# Swaps in a minibinder against an antibiotic biosynthesis monooxygenase

The target is an antibiotic biosynthesis monooxygenase from Hyphomicrobiales.

Target sequence: MIYLVATLKIKPGSLPAINEAVADCIAGTRNEPGNISYDLFQSTTDEDTIVFVERWEDQAAIDNHFVEPHFLAWREAGSKFFLDRTIEIIEPANVKTL

Starting binder sequence: SKSEEERDQEDKQRIIDRLDFVKAQGLDAELVDKIREVVANATSAKEEFVAIKLIFALKKKTTSPELLRTLFEAFAEYAI

Backbone model:
Amino acid sequence: MIYLVATLKIKPGSLPAINEAVADCIAGTRNEPGNISYDLFQSTTDEDTIVFVERWEDQAAIDNHFVEPHFLAWREAGSKFFLDRTIEIIEPANVKTL
Amino acid sequence: SKSEEERDQEDKQRIIDRLDFVKAQGLDAELVDKIREVVANATSAKEEFVAIKLIFALKKKTTSPELLRTLFEAFAEYAI
């Protein structure tokens, strides 16, 4: 299992447009084979920081995600709003759900 | 804006550095150079996806865990 955490700084006031642009990508991604979860969050202490938290079964699932039409459409529509991006790739040794 | 252009170039440079690393480790120098040129010249999401597909093809040329990890990291630079 692989976690992707993408932390984004966005142009002030752009979140409504981002939410509209990303909706189909979120829905489509959750239907992809090997997607465990796909969620977009906004920081409660910085309205211009949003975070994608993604869980994938394996590398092959992520590779296929990056060629999906709903991902391409999101990239075309949303990238103009990003001021900064940090991506963390996490391969946990173990995951225990309480 | 200049800030936006600088950010784009920094993103591309991180990908290029990873490509240069795998080339230095002996992975298919000709294909790496082709991908490097595509990344450097990309101006749209569709052109970026050409790079993504070529990195995917490059990953098939190695079983090294280190090289596969490096290529995955290059790949993930396009993730949102």

All structures and outcomes here are computed predictions, and none has been tested by experiment.

## Ala79 to Ile

Near the binder's C-terminus, Ala79 rests against the target's Phe66. What happens when it becomes the bulkier Ile?

The mutant ranks lower than the start, which remains the running best. It cannot be placed reliably on the target, so its contacts offer no explanation, though a branched side chain may be too large here.

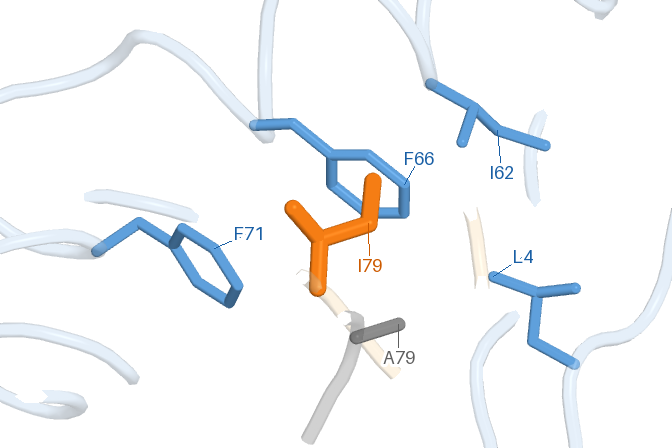
Ala79 to Ile overlaid on the earlier pose, with the old side chain gray, the new one orange, and target Leu4, Ile62, Phe66 and Phe71 blue. Throughout, dashed lines are the polar contacts of just the one model drawn; the text goes by what most predictions agree on, which may be fewer bonds.

## Ala45 to Phe

Ala45, in the binder's third helix, touches target Glu76. How does an aromatic Phe fare there?

The swap is predicted to be tolerated, with no clear gain, and is not kept. Phe45 reaches target Arg75 as well as Glu76, while binder Asp11 loses its salt bridge to target Arg85. Gains and losses across the interface may cancel.

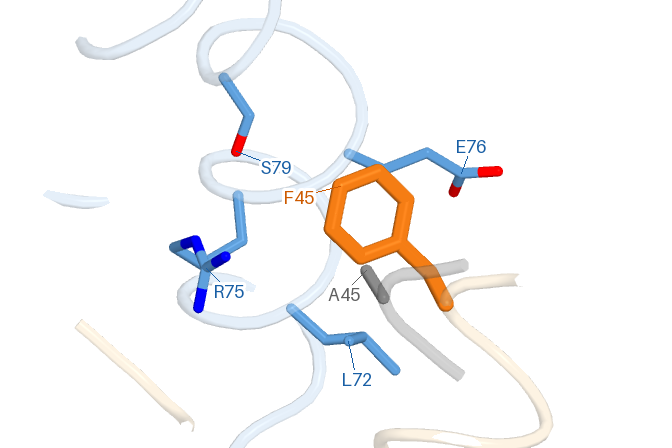
Ala45 to Phe beside target Leu72, Arg75, Glu76 and Ser79.

## Glu48 to Met

Binder Glu48 forms a salt bridge with target Arg75. What follows from swapping it for uncharged Met?

This mutant is expected to be a weaker binder and is set aside. Its position on the target is uncertain, but Met cannot pair with a positive charge, which suggests that the salt bridge matters.

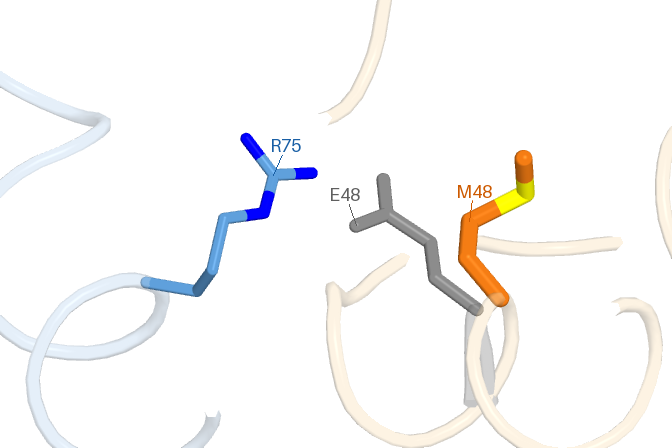
Glu48 to Met overlaid on the earlier pose, beside target Arg75.

## Phe75 to Leu

In the binder's fourth helix, Phe75 lies against target Asp63 and Phe66. What does trading the ring for Leu do?

It is expected to enhance affinity greatly, and the mutant becomes the running best. Leu75 keeps Phe66 and leaves Asp63. Binder Phe49 now meets target Val67, binder Ile52 meets Phe66, and binder Ala45 gains a backbone hydrogen bond to target Glu76. Removing the ring probably lets the neighboring third helix settle closer to the target.

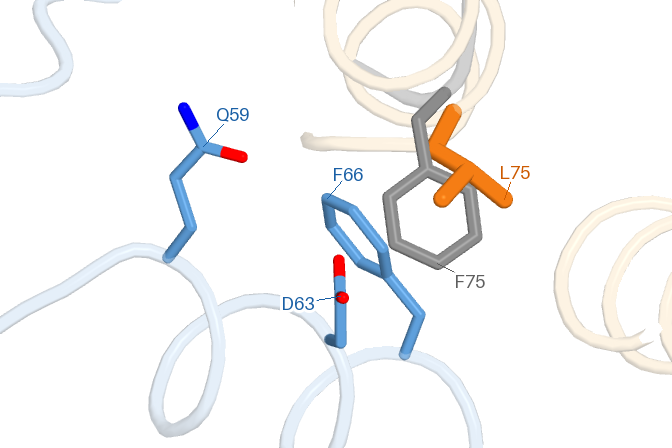
Phe75 to Leu beside target Gln59, Asp63 and Phe66.

## Phe56 to Leu

In the running best, Phe56 touches target Asp63 and Val67. How does Leu compare at this position?

The mutant ranks higher, so Leu56 is carried forward with Leu75. It touches only Asp63, and some polar contacts disappear elsewhere, including a salt bridge from binder Glu77 to target Arg85. The contacts do not explain the gain, although a large ring may sit poorly beside the charged Asp63.

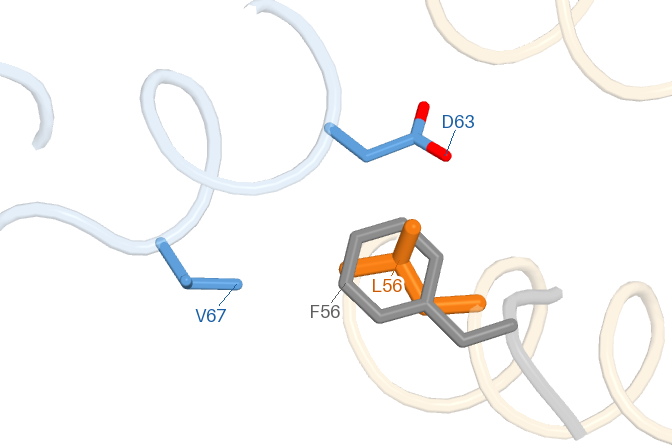
Phe56 to Leu beside target Asp63 and Val67.

## Phe72 to Asp

Binder Phe72 nestles among target Ile2, Gln59, Ile62 and Ile89. What is the effect of putting a small, acidic Asp there?

The mutant ranks about level with the running best, which stays in place. Asp72 retains only Gln59 and sits near the like charge of target Asp63. Binder Glu77 regains its salt bridge to target Arg85, which may compensate, but it is unclear why losing so much hydrophobic contact costs so little.

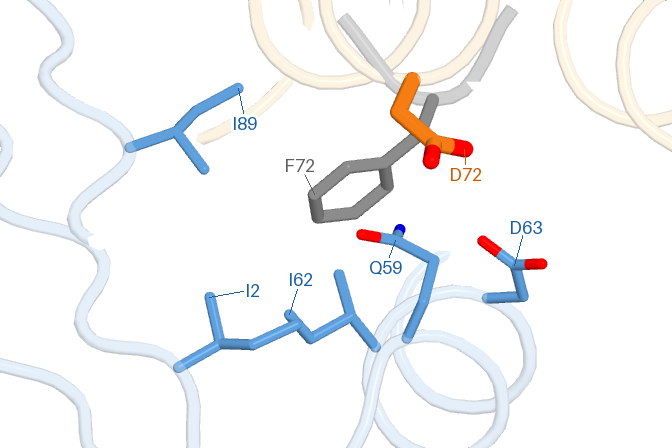
Phe72 to Asp among target Ile2, Gln59, Ile62, Asp63 and Ile89.

## Leu75 to Lys and Ile80 to Val

Binder Leu75 touches target Phe66. The binder's terminal Ile80 contacts target Leu8, Phe52, Trp74, Arg75 and Phe82, with a backbone hydrogen bond to Tyr38. How do Lys75 and Val80 fare together?

The pair is predicted to be damaging and is dropped. Lys75 still touches Phe66 and forms a salt bridge with target Asp63, while Val80 meets target Ala6, Leu8, Phe52, Phe82 and Arg85. Burying a charge beside Phe66 may cost more than the bridge returns, but this mutant cannot separate the two swaps.

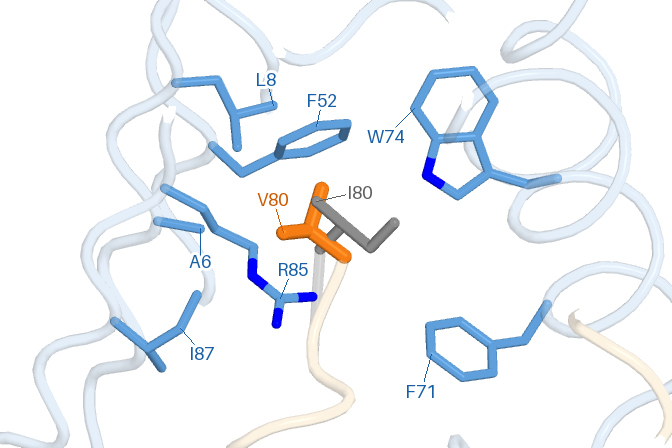
Ile80 to Val among target Ala6, Leu8, Phe52, Trp74 and Arg85.

## Asp11 to Arg and Ile80 to Val

Asp11, in the binder's first helix, forms a salt bridge with target Arg85, and binder Ile80 occupies the pocket by target Leu8 and Phe52. What if Arg11 and Val80 are introduced together?

The result is expected to be a stronger binder, and both swaps join the running best. Val80 contacts target Ala6, Leu8, Phe52 and Arg85, and its backbone hydrogen bonds to target Arg75 and Arg85. Arg11 lies near those same arginines, which would ordinarily repel it. A better seated terminus may outweigh that repulsion, though neither swap is tested alone.

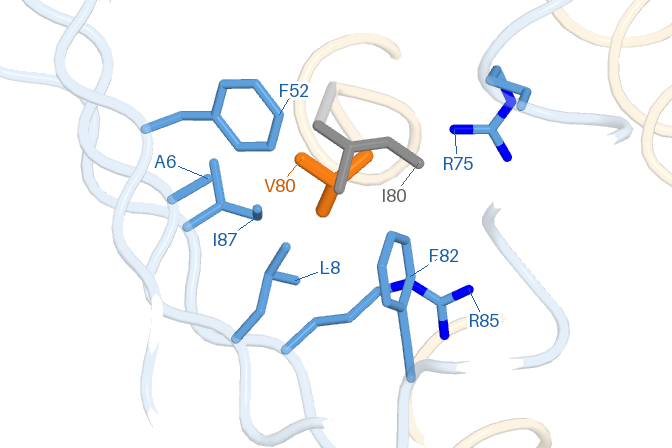
Ile80 to Val among target Ala6, Leu8, Phe52, Arg75 and Arg85.

## Phe49 to Tyr

Binder Phe49 leans on target Val67 and Leu72. Does the added hydroxyl of Tyr make a difference?

Predicted affinity is essentially unchanged, and Phe49 stays. Tyr keeps both contacts and adds a hydrogen bond to the backbone of Val67. That bond may merely replace one with water, leaving the ring to do the work.

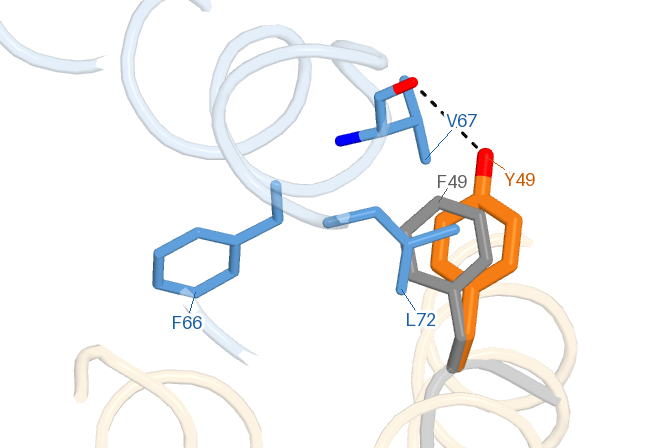
Phe49 to Tyr beside target Phe66, Val67 and Leu72.

## Lys59 to Asn

Binder Lys59 makes a hydrogen bond to target Gln59 and a salt bridge to target Asp63. How does the shorter, neutral Asn perform?

The swap is expected to reduce affinity, so Lys59 remains. Asn hardly reaches either partner, and binder Glu73 loses contact with target Ile89. Both the length and the charge of Lys probably suit this site.

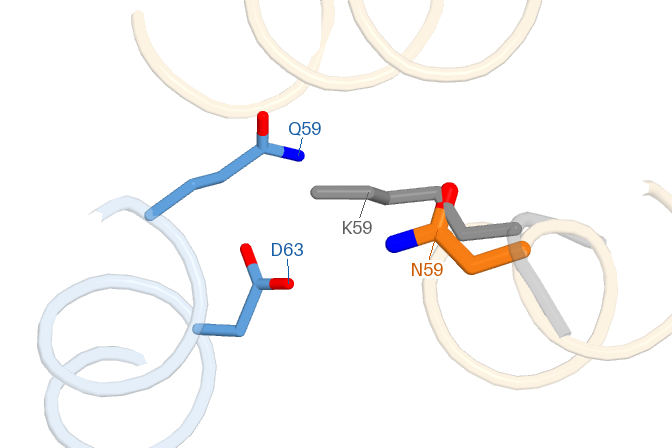
Lys59 to Asn beside target Gln59 and Asp63.

## Ala76 to Glu

Binder Ala76 sits against target Ile89. What comes of replacing it with Glu?

This mutant ranks far lower and is discarded. Glu76 touches target Phe66 as well as Ile89, while binder Glu73 loses its contact with Ile89. The likely cost is a carboxylate pressed against a hydrophobic surface without a positive partner.

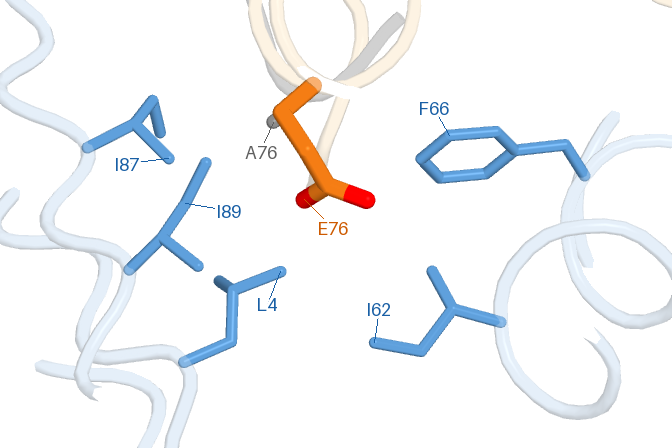
Ala76 to Glu among target Leu4, Ile62, Phe66, Ile87 and Ile89.

## Ile52 to Ala and Leu75 to Lys

Binder Ile52 and Leu75 both contact target Phe66. What happens when they become Ala and Lys, respectively?

The mutant is expected to be a much weaker binder, and neither swap is kept. No dependable bound arrangement emerges. Shrinking one hydrophobic neighbor of Phe66 and charging another plausibly spoils the fit around its ring, but each swap's share is unknown.

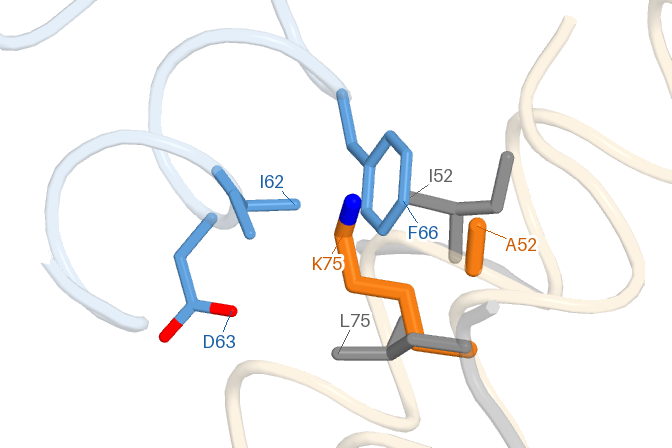
Ile52 to Ala and Leu75 to Lys overlaid on the earlier pose, beside target Ile62, Asp63 and Phe66.

## Leu56 to Val

Binder Leu56 touches target Asp63. What does trimming it to Val do?

The ranking hardly moves, and Leu56 is retained. Val still meets Asp63, and binder Lys59 now also rests against that residue. With Leu ahead of Phe and Val level with Leu, a modest aliphatic side chain seems sufficient here.

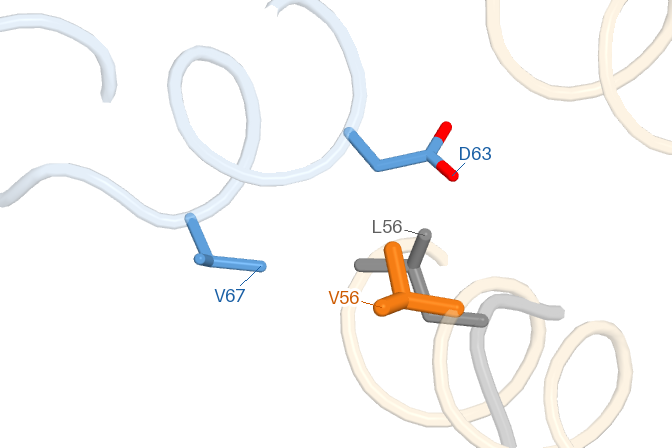
Leu56 to Val beside target Asp63 and Val67.

## Arg69 to Tyr

In the running best, Arg69 only grazes target Glu91. How does Tyr do in its place?

Tyr is predicted to be tolerated but brings no advantage, so it is not adopted. It lies against Glu91. Since the positive charge can go without a clear penalty, this position probably contributes little.

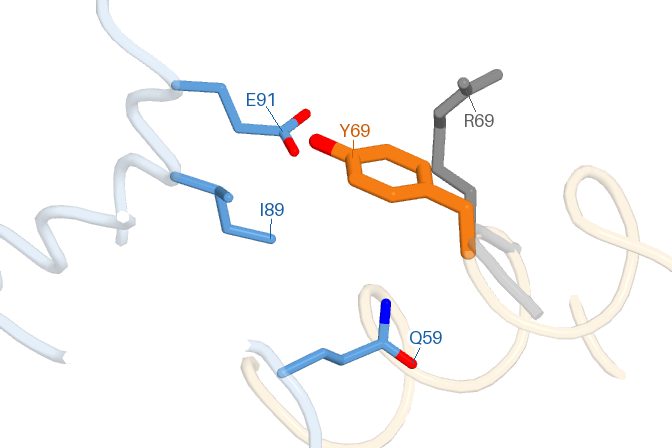
Arg69 to Tyr beside target Gln59, Ile89 and Glu91.

## Leu75 to Phe

Binder Leu75 contacts target Phe66. With swaps now in place at binder positions 11, 56 and 80, what does restoring Phe do?

The reversal is expected to reduce affinity, and Leu75 stays. The ring again touches both Asp63 and Phe66 on the target, while binder Phe72 loses target Ile2 and binder Glu73 loses target Ile89. This supports the idea that extra bulk here props the surfaces apart.

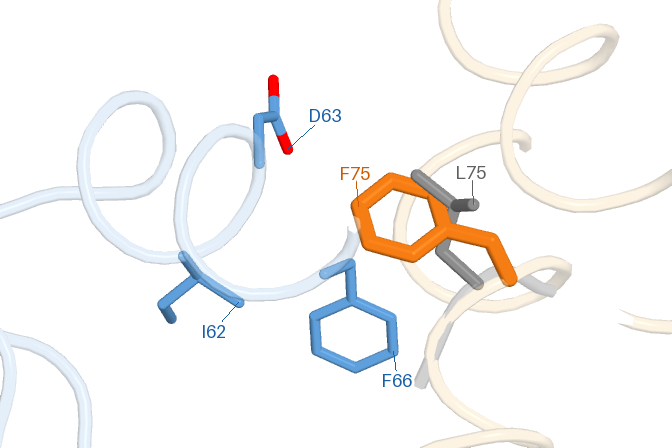
Leu75 to Phe beside target Ile62, Asp63 and Phe66.

## Glu4 to Phe

Near the binder's N-terminus, Glu4 makes only glancing contact with target Phe82. What changes with Phe there?

The mutant ranks about the same and is not carried forward. Phe4 contacts target Phe82, Leu83 and Arg85, and binder Asp8 gains a salt bridge to Arg85. These additions may count for little because they lie at the edge of the interface.

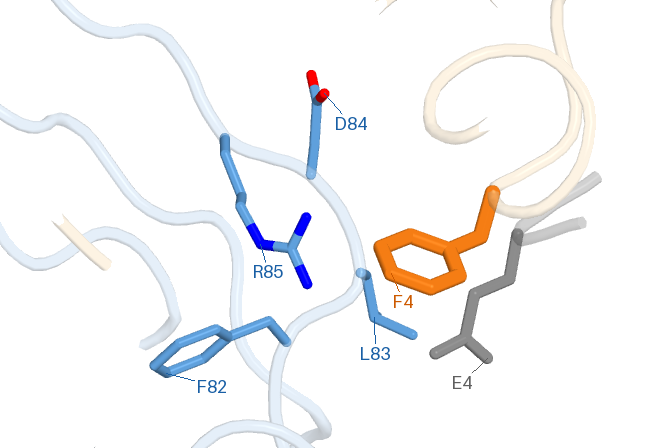
Glu4 to Phe beside target Phe82, Leu83, Asp84 and Arg85.

## Arg7 to Phe

Binder Arg7 lies along target Asp84 and forms a salt bridge with it. How does a nonpolar Phe compare?

This swap is predicted to be damaging, so Arg7 is kept. Phe touches target Asp84 and Arg85 but offers the carboxylate neither a charge nor a hydrogen bond, which probably accounts for the loss.

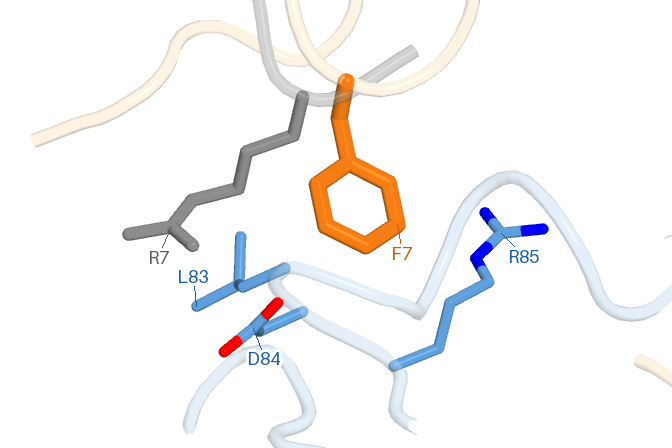
Arg7 to Phe beside target Leu83, Asp84 and Arg85.

## Arg7 to His

What if the same binder Arg7, paired with target Asp84, becomes His instead?

Expected affinity stays about level, leaving the running best as it is. His touches Asp84 and hydrogen bonds to it. Set beside the Phe mutant, this suggests that Asp84 needs a polar partner, though not necessarily a full salt bridge.

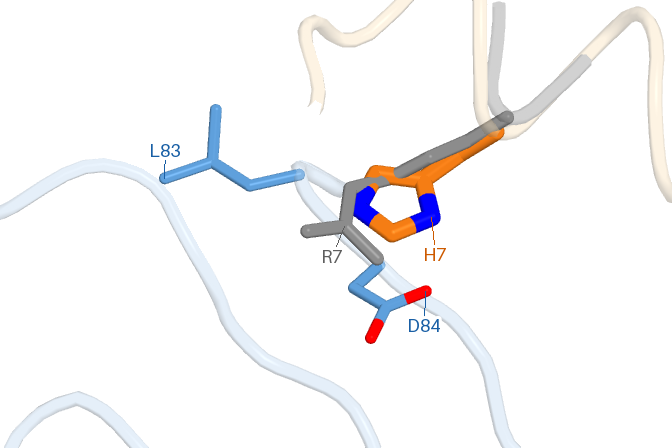
Arg7 to His beside target Leu83 and Asp84.

## Val80 to Asp

Binder Val80 fits against target Ala6, Leu8, Phe52 and Arg85, with backbone hydrogen bonds to target Arg75 and Arg85. How does Asp fare in these mixed surroundings?

It ranks lower, and Val80 remains. Asp forms salt bridges with both arginines and still touches Phe52, but loses Ala6 and Leu8. The new charge pairs apparently do not repay the loss of hydrophobic filling.

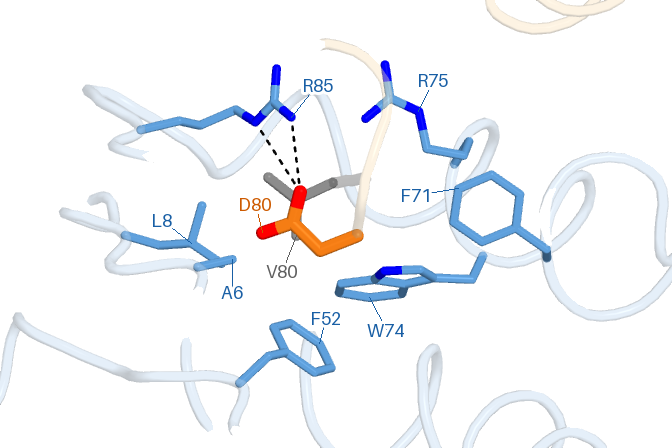
Val80 to Asp among target Ala6, Leu8, Phe52, Arg75 and Arg85.

## Phe75 to Leu, Phe56 to Leu, Asp11 to Arg and Ile80 to Val together

The overall best design carries these four swaps. It ranks far higher than the start, and its interface is predicted with confidence.

Final binder sequence: SKSEEERDQERKQRIIDRLDFVKAQGLDAELVDKIREVVANATSAKEEFVAIKLILALKKKTTSPELLRTLFEALAEYAV

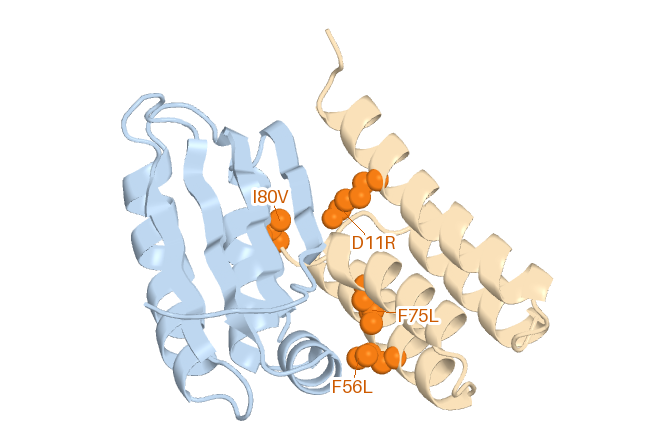
The final complex, with the target pale blue, the binder pale orange and the side chains that differ from the start as orange spheres.

## What this target wants from a binder

The predictions favor compact hydrophobic side chains around the target's Phe66 and Ile89. Leu at binder position 75 has the clearest support, alongside Ala at 76 and 79 and probably Ile at 52. Nearby, position 56 does well with Leu or Val, and 49 with Phe or Tyr. At position 80, nonpolar Val suits the pocket formed by target Ala6, Leu8 and Phe52, although its gain over Ile is seen only together with Arg11.

Around this core, the predictions favor polar partners for the target's charges: binder Glu48 for Arg75, binder Lys59 for Asp63, and Arg or His at binder position 7 for Asp84. Binder positions 4, 45, 69 and even 72 accept the swaps tried without clear gain or loss.

They disfavor Phe at binder positions 56 and 75, Ile at 79, the loss of those polar partners, and charge within the hydrophobic patch: above all Glu at 76, but also Asp at 80 and probably Lys at 75.